User: The target is a YbjN domain-containing protein from a Cyclobacteriaceae bacterium.

Target sequence: MKVVEIVKAYAESIEAKYSSYDETKAAVIVPIGQHRHQTVLAELRNINGVPYISLTSKISNKEAIKDKDIYERQKNLLFGKLVIEKDYLEIRAYLENTMSHDLIKEVFNEIAAFADIYEKKYTGKDIF

Starting minibinder: MSLKEKIEKIEELYEEVSSKVSEVLEQLRSGEGESEEEIEDQLDIIVSRIRAFEWEAKKILNQ

Predicted structure:
């Protein structure tokens, strides 16, 4: 499962722009509507010696959400998990190499849509 | 597709998912949870596999 090929396939299916940073990282700029966009980053990660592809999208700085809000926001997500990475609140999901093309698309759609919803909620902006 | 055929497909899917969950569980046992972050990531992967099964099974039932 190659990161760039996964991102390219999704981006083409929604007629969106994508870019490749290297063999391990690629991003798609997902059009949300109402002139809003949300970037989803795909990254090859090694977890206990096993490679996985993670999808992430930034919501805000980490201070924007409280623990109780995380629980309520987490309940809307089927595949994604709210996480704090360095200084940012993000939604992250892992792709499985056995997932169908349709399921992978659904995961991308969820991450982009909810990261944008939460970004708008907590920042009022469209920077990520 | 008959209900019997749908159930058979879901059973095949379950066997694949069960095998993949077992792979992650073995990684957890052999690594003794190398770090708290790595353990959480592996648990997230298990949850992802279970949620993927739910999604695909519902799709089969609706065919």
């Amino acid at each position: 499962m190659k990161v760039v090929e996964i991102v390219k396939a999704y981006a083409e299916s929604i007629e969106a722009k994508y870019s490749s940073y290297d063999e391990t990282k690629a991003a798609v700029i997902v059009p949300i509507g109402q002139h809003r966009h949300q970037t989803v980053l795909a990254e090859l990660r090694n977890i206990n010696g096993v490679p996985y592809i993670s999808l992430t999208s930034k919501i805000s700085n980490k201070e924007a959400i409280k623990d109780k809000d995380i629980y309520e926001r987490q309940k809307n997500l089927l595949f994604g998990k709210l996480v704090i990475e360095k200084d940012y609140l993000e939604i992250r999901a892992y792709l499985e190499n056995t997932m169908s093309h349709d399921l992978i698309k659904e995961v991308f759609n969820e991450i982009a849509a909810f990261a944008d919803i939460y970004e708008k909620k907590y920042t009022g902006k469209d920077i990520f | 597709m008959s209900l019997k055929e749908k159930i058979e497909k879901i059973e095949e899917l379950y066997e694949e998912v069960s095998s993949k969950v077992s792979e992650v569980l073995e990684q957890l046992r052999s690594g003794e949870g190398e770090s708290e972050e790595e353990i959480e990531d592996q648990l997230d992967i298990i949850v992802s596999r279970i949620r993927a099964f739910e999604w695909e099974a519902k799709k089969i039932l609706n065919q």

Model: All structures and binding outcomes here are computed predictions, not measurements.

User: What happens with S30E and E34L in the binder?

Model: This variant comes out ahead in the prediction and becomes the reference, the design that further mutations build on. In the binder's loop, Glu34 only grazes target Asn48, whereas Leu34 rests against it. Position 30, in helix 1, has no lasting target contact either way. Binder Gln42 gains a hydrogen bond to target Asn48, while binder Lys20 leaves target Thr98. Better loop packing is a plausible cause, but neither mutation is tested alone.

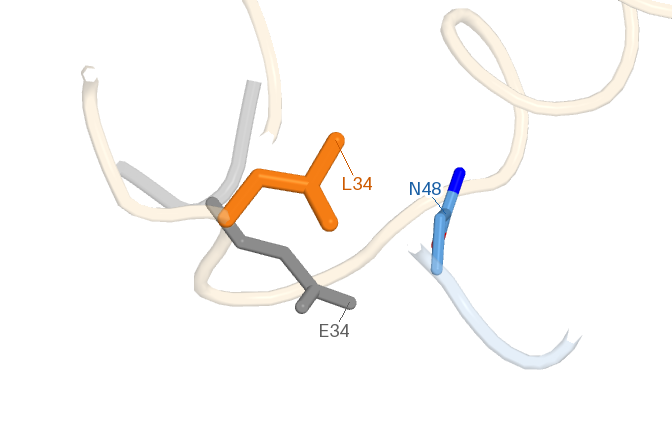
E34L beside target Asn48, with the old side chain gray, the new one orange and the target's residues blue. The close-ups each come from a single predicted structure, whose polar contacts are dashed; the text goes by what most predictions agree on, which may be fewer bonds.

User: What about Q42L, in helix 2?

Model: It comes out ahead and is carried forward. Binder Gln42 touches target Ile47 and hydrogen-bonds to Asn48. Leucine gives up that bond and lies against target Ile47 and Tyr52, suggesting that this patch rewards hydrophobic contact more than a polar link.

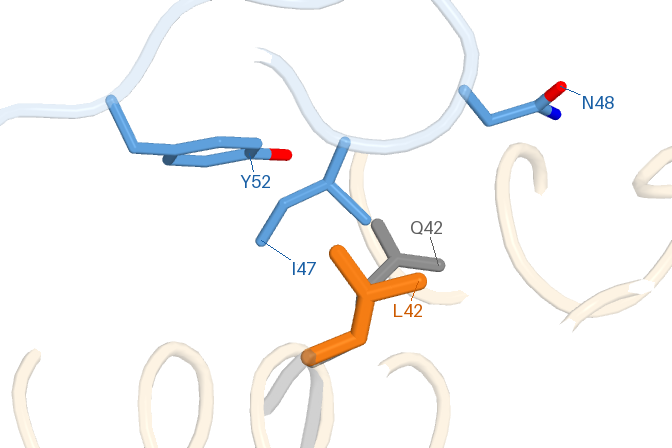
Q42L with target Ile47, Asn48 and Tyr52.

User: How does R51F fare, further along that helix?

Model: The prediction puts it behind the reference, so Arg51 stays. Both side chains lean on target Leu78 and Phe79, but only arginine hydrogen-bonds to the Leu78 backbone. Phenylalanine has no side-chain donor, which may explain the setback.

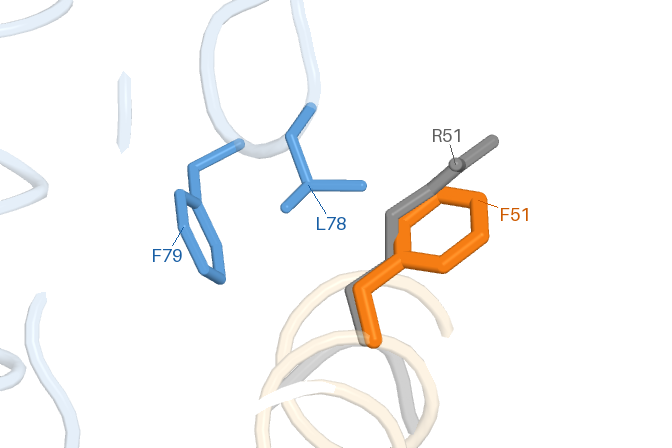
R51F beside target Leu78 and Phe79.

User: And L34E together with E38R?

Model: That pair comes out far behind and is dropped. In the reference, binder Leu34 touches target Asn48, and Glu38 in helix 2 touches target Ile47. The variant has no reliable predicted placement, so its contacts cannot be read. Undoing the loop leucine and reversing the charge at position 38 could each contribute.

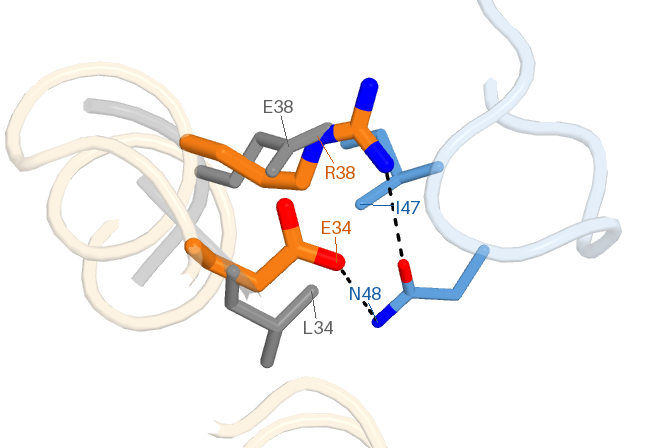
E38R and L34E with target Ile47 and Asn48.

User: What do W55F and E56Y do, near the end of helix 2?

Model: They land far behind in the prediction, and neither is kept. Binder Trp55 spans target Phe79, Asp102, Leu103 and Glu106, while binder Glu56 hydrogen-bonds to target Ser100. No trustworthy complex emerges for the variant. A smaller ring may cover that broad patch poorly, or tyrosine may fit badly in place of glutamate, but the effects cannot be separated.

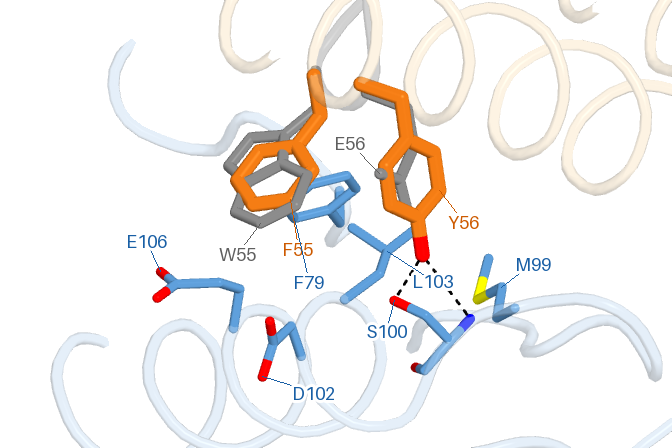
W55F and E56Y among target Phe79, Ser100, Asp102, Leu103 and Glu106.

User: How about I45L with R49Y?

Model: This variant comes out ahead and becomes the reference. Midway along helix 2, Leu45 keeps isoleucine's contact with target Tyr52 but loses Tyr94. Binder Tyr49 still lies against target Glu96, without arginine's salt bridge. Binder Lys20 now forms that bridge and hydrogen-bonds to target Thr98, while binder Gln27 and Leu34 lose some contacts. The new role for Lys20 may outweigh the losses, though neither mutation can take the credit alone.

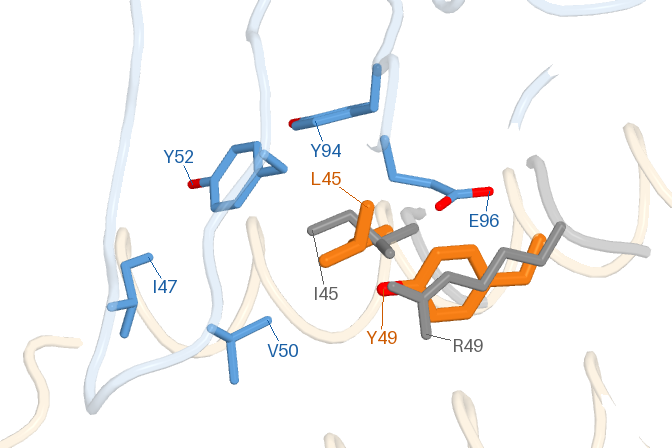
I45L and R49Y with target Tyr52, Tyr94 and Glu96.

User: Does K59R change anything?

Model: It comes out about level, so the reference stands. Near the end of helix 2, lysine and arginine both form a salt bridge with target Asp102. Arginine also packs against that residue, with no evident benefit.

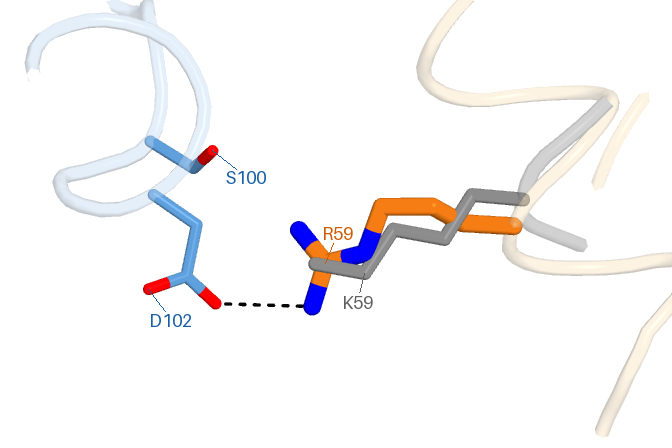
K59R near target Ser100 and Asp102.

User: What if K59R is combined with D41H?

Model: Together they come out ahead in the prediction, and both are kept. In helix 2, Asp41 forms a salt bridge with target Arg45 and hydrogen-bonds to target Tyr52 and Tyr94. Histidine retains only the Tyr94 bond but settles against target Ile47 and Arg92. Since K59R alone is level, D41H appears to make the difference, perhaps because its ring offers both packing surface and hydrogen bonding.

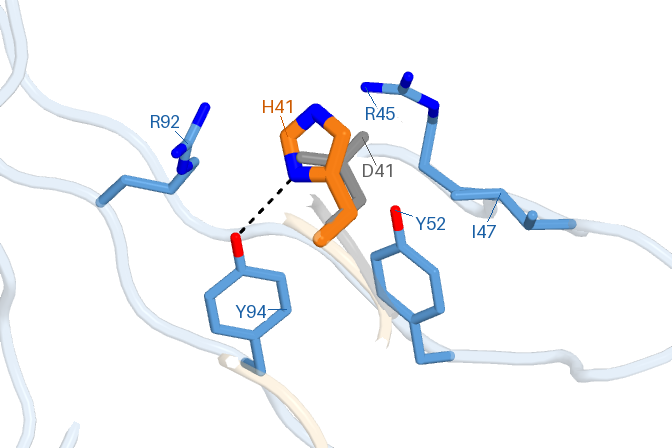
D41H among target Arg45, Ile47, Tyr52, Arg92 and Tyr94.

User: Where does R51K land?

Model: Roughly even with the reference, which keeps Arg51. In this complex the arginine touches only target Phe79, while lysine also touches target Leu78 and hydrogen-bonds to its backbone. Taken with R51F, this suggests that a flexible, positively charged donor suits the site better than an aromatic ring.

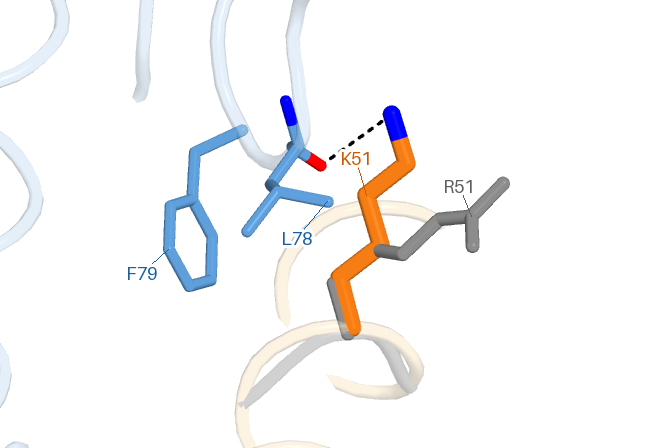
R51K beside target Leu78 and Phe79.

User: What is the result of E37V plus L42Y?

Model: The variant falls far behind in the prediction and is set aside. In the reference's helix 2, Glu37 sits near the like-charged target Glu85, and Leu42 nestles against target Ile47 and Val50. The variant cannot be placed with confidence. Valine should remove a repulsion, so crowding by the larger tyrosine is a reasonable suspicion, but valine is also a poor helix former.

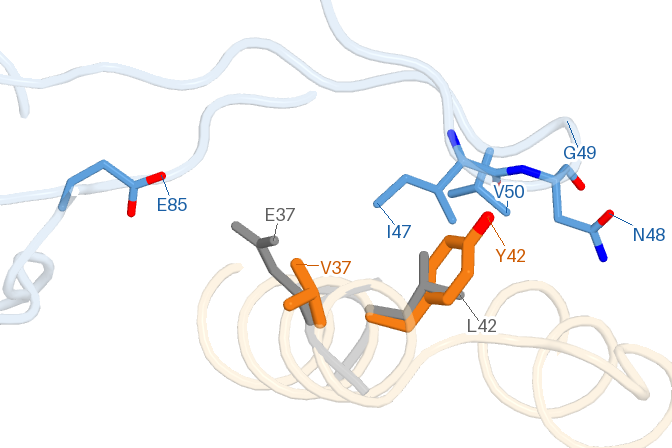
L42Y and E37V, laid onto the earlier design's pose, with target Ile47, Val50 and Glu85.

User: And I10L with E38D?

Model: The prediction is essentially unchanged, and neither is adopted. Position 10, in helix 1, makes no steady target contact with either side chain. Binder Asp38 touches target Ile47 just as glutamate does. Binder Gln27 loses its backbone hydrogen bond to target Asn48 at no apparent cost.

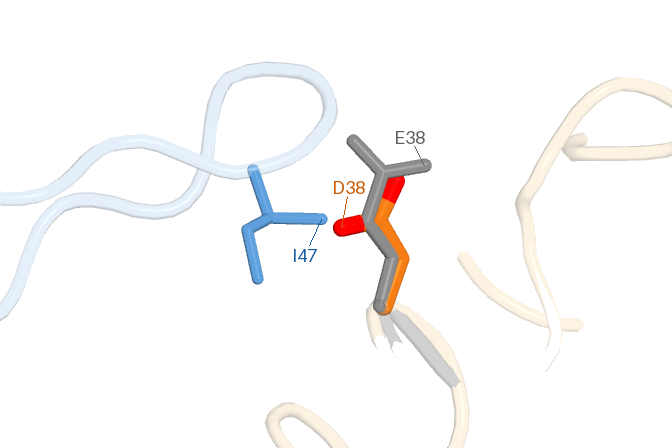
E38D beside target Ile47.

User: What does E38D do alone?

Model: It also comes out level, so Glu38 remains. The shorter side chain preserves both the negative charge and the contact with target Ile47, so either acid seems adequate here.

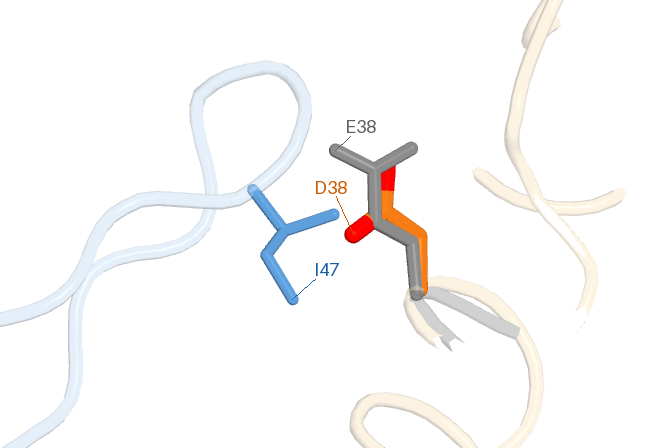
E38D with target Ile47.

User: And I10L alone?

Model: It roughly ties with the reference and is not kept. One hydrophobic side chain replaces another away from the target, and binder Gln27 again loses its backbone bond. The single mutations thus give no sign that the pair hides opposing effects.

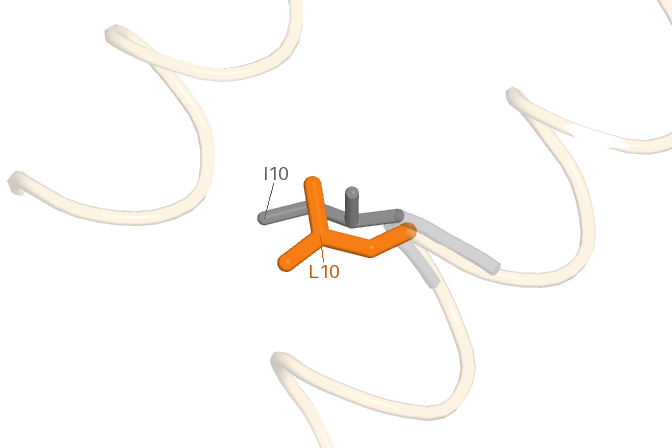
I10L, with no target residue close enough to be drawn.

User: How do W55R and R59Y fare?

Model: They come out behind, leaving the reference as it is. Binder Arg55 touches target Leu103 and forms a salt bridge with Glu106, but lacks tryptophan's reach to Phe79 and Asp102. Binder Tyr59 trades the salt bridge with target Asp102 for contact with Leu103 and a hydrogen bond to Glu106. Binder Lys20 also loses its bonds to target Glu96 and Thr98. The new contacts apparently fail to repay these losses, though the blame cannot be divided.

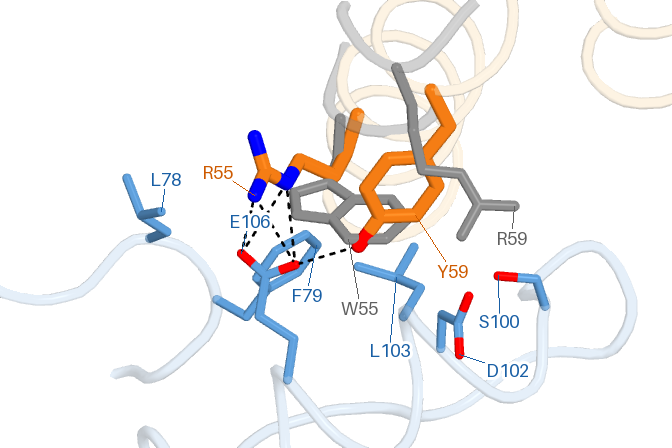
W55R and R59Y with target Phe79, Asp102, Leu103 and Glu106.

User: What about R29E and Y49V?

Model: The prediction places this pair ahead, and it becomes the reference. Position 29, in helix 1, has no persistent target contact before or after, and binder Val49 touches target Glu96 as tyrosine does. Binder Lys20 shifts its hydrogen bond from target Thr98 to Asn97. Target Tyr94 gains packing from binder His41 but loses a backbone bond to binder Ser48. A smaller side chain may let the surfaces settle differently, but the contacts do not clearly explain the gain.

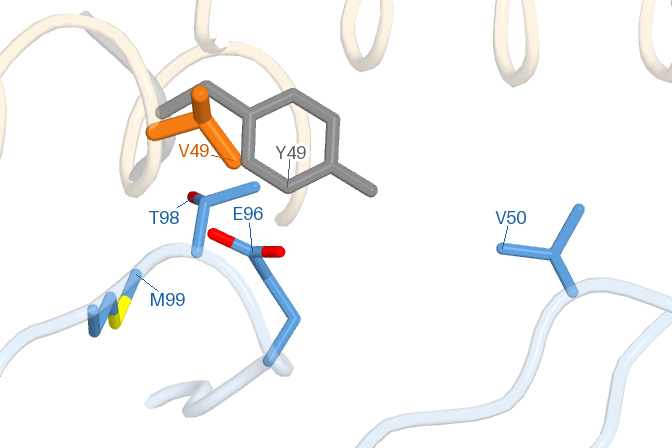
Y49V near target Val50, Glu96, Thr98 and Met99.

User: What does Q27S do, in helix 1?

Model: It comes out about even, so Gln27 stays. Glutamine hydrogen-bonds to target Asn48 and touches Val50. Serine loses the Val50 contact but adds a bond to the Asn48 backbone, and these changes may offset each other.

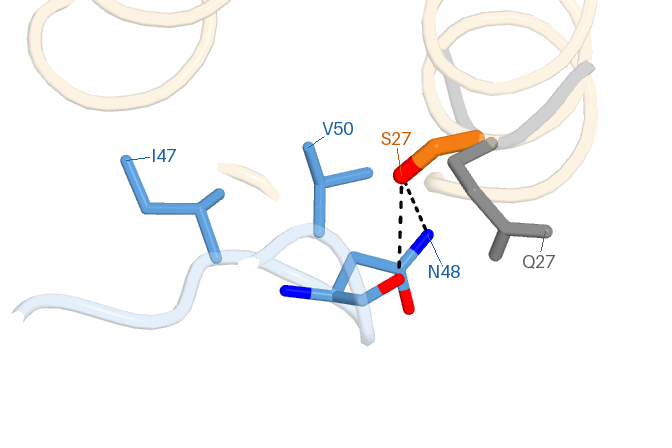
Q27S with target Ile47, Asn48 and Val50.

User: And R59E?

Model: This mutation comes out far behind in the prediction and is discarded. Binder Arg59 forms a salt bridge with target Asp102, whereas the glutamate variant has no dependable placement. The likely reason is that attraction turns into repulsion, consistent with lysine and arginine performing alike here.

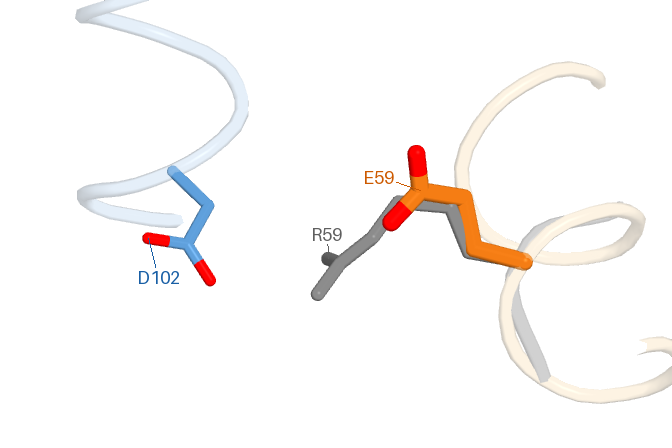
R59E, laid onto the earlier design's pose, beside target Asp102.

User: Which design is best overall?

Model: The reference carrying R29E, S30E, E34L, D41H, Q42L, I45L, R49V and K59R. It comes out far ahead of the start, with a confidently predicted interface.

Its sequence: MSLKEKIEKIEELYEEVSSKVSEVLEQLEEGEGLSEEEIEHLLDLIVSVIRAFEWEAKRILNQ

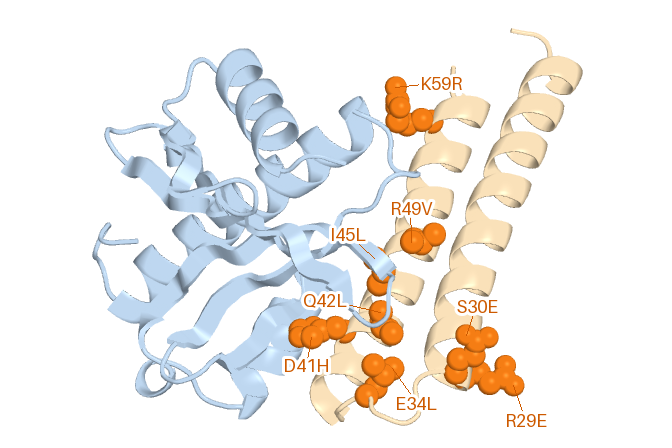
The whole final complex, with the target pale blue, the binder pale orange and side chains that differ from the start as orange spheres.

User: What does this target want from a binder?

Model: The predictions favor an interface carried mainly by helix 2. Around target Ile47, Val50, Tyr52 and Tyr94, they prefer moderately sized packing residues: leucine at binder position 42 and a histidine at 41 that also hydrogen-bonds. Binder Leu34, Leu45 and Val49 fit well too, though each arrives with a second mutation.

Further along, they favor a flexible positive residue at binder position 51 near target Leu78 and Phe79, tryptophan at 55 across target Phe79 and Leu103, and lysine or arginine at 59 facing target Asp102. In the best modelled complex, binder Glu40 and Asp44 also pair with target Lys81, while binder Lys20, Gln27 and Glu56 supply hydrogen bonds.

The predictions argue most directly against a negative charge at binder position 59 and phenylalanine at 51. On the less certain evidence of paired mutations, they also discourage replacing binder Trp55, enlarging position 42 to tyrosine, or combining glutamate at 34 with arginine at 38.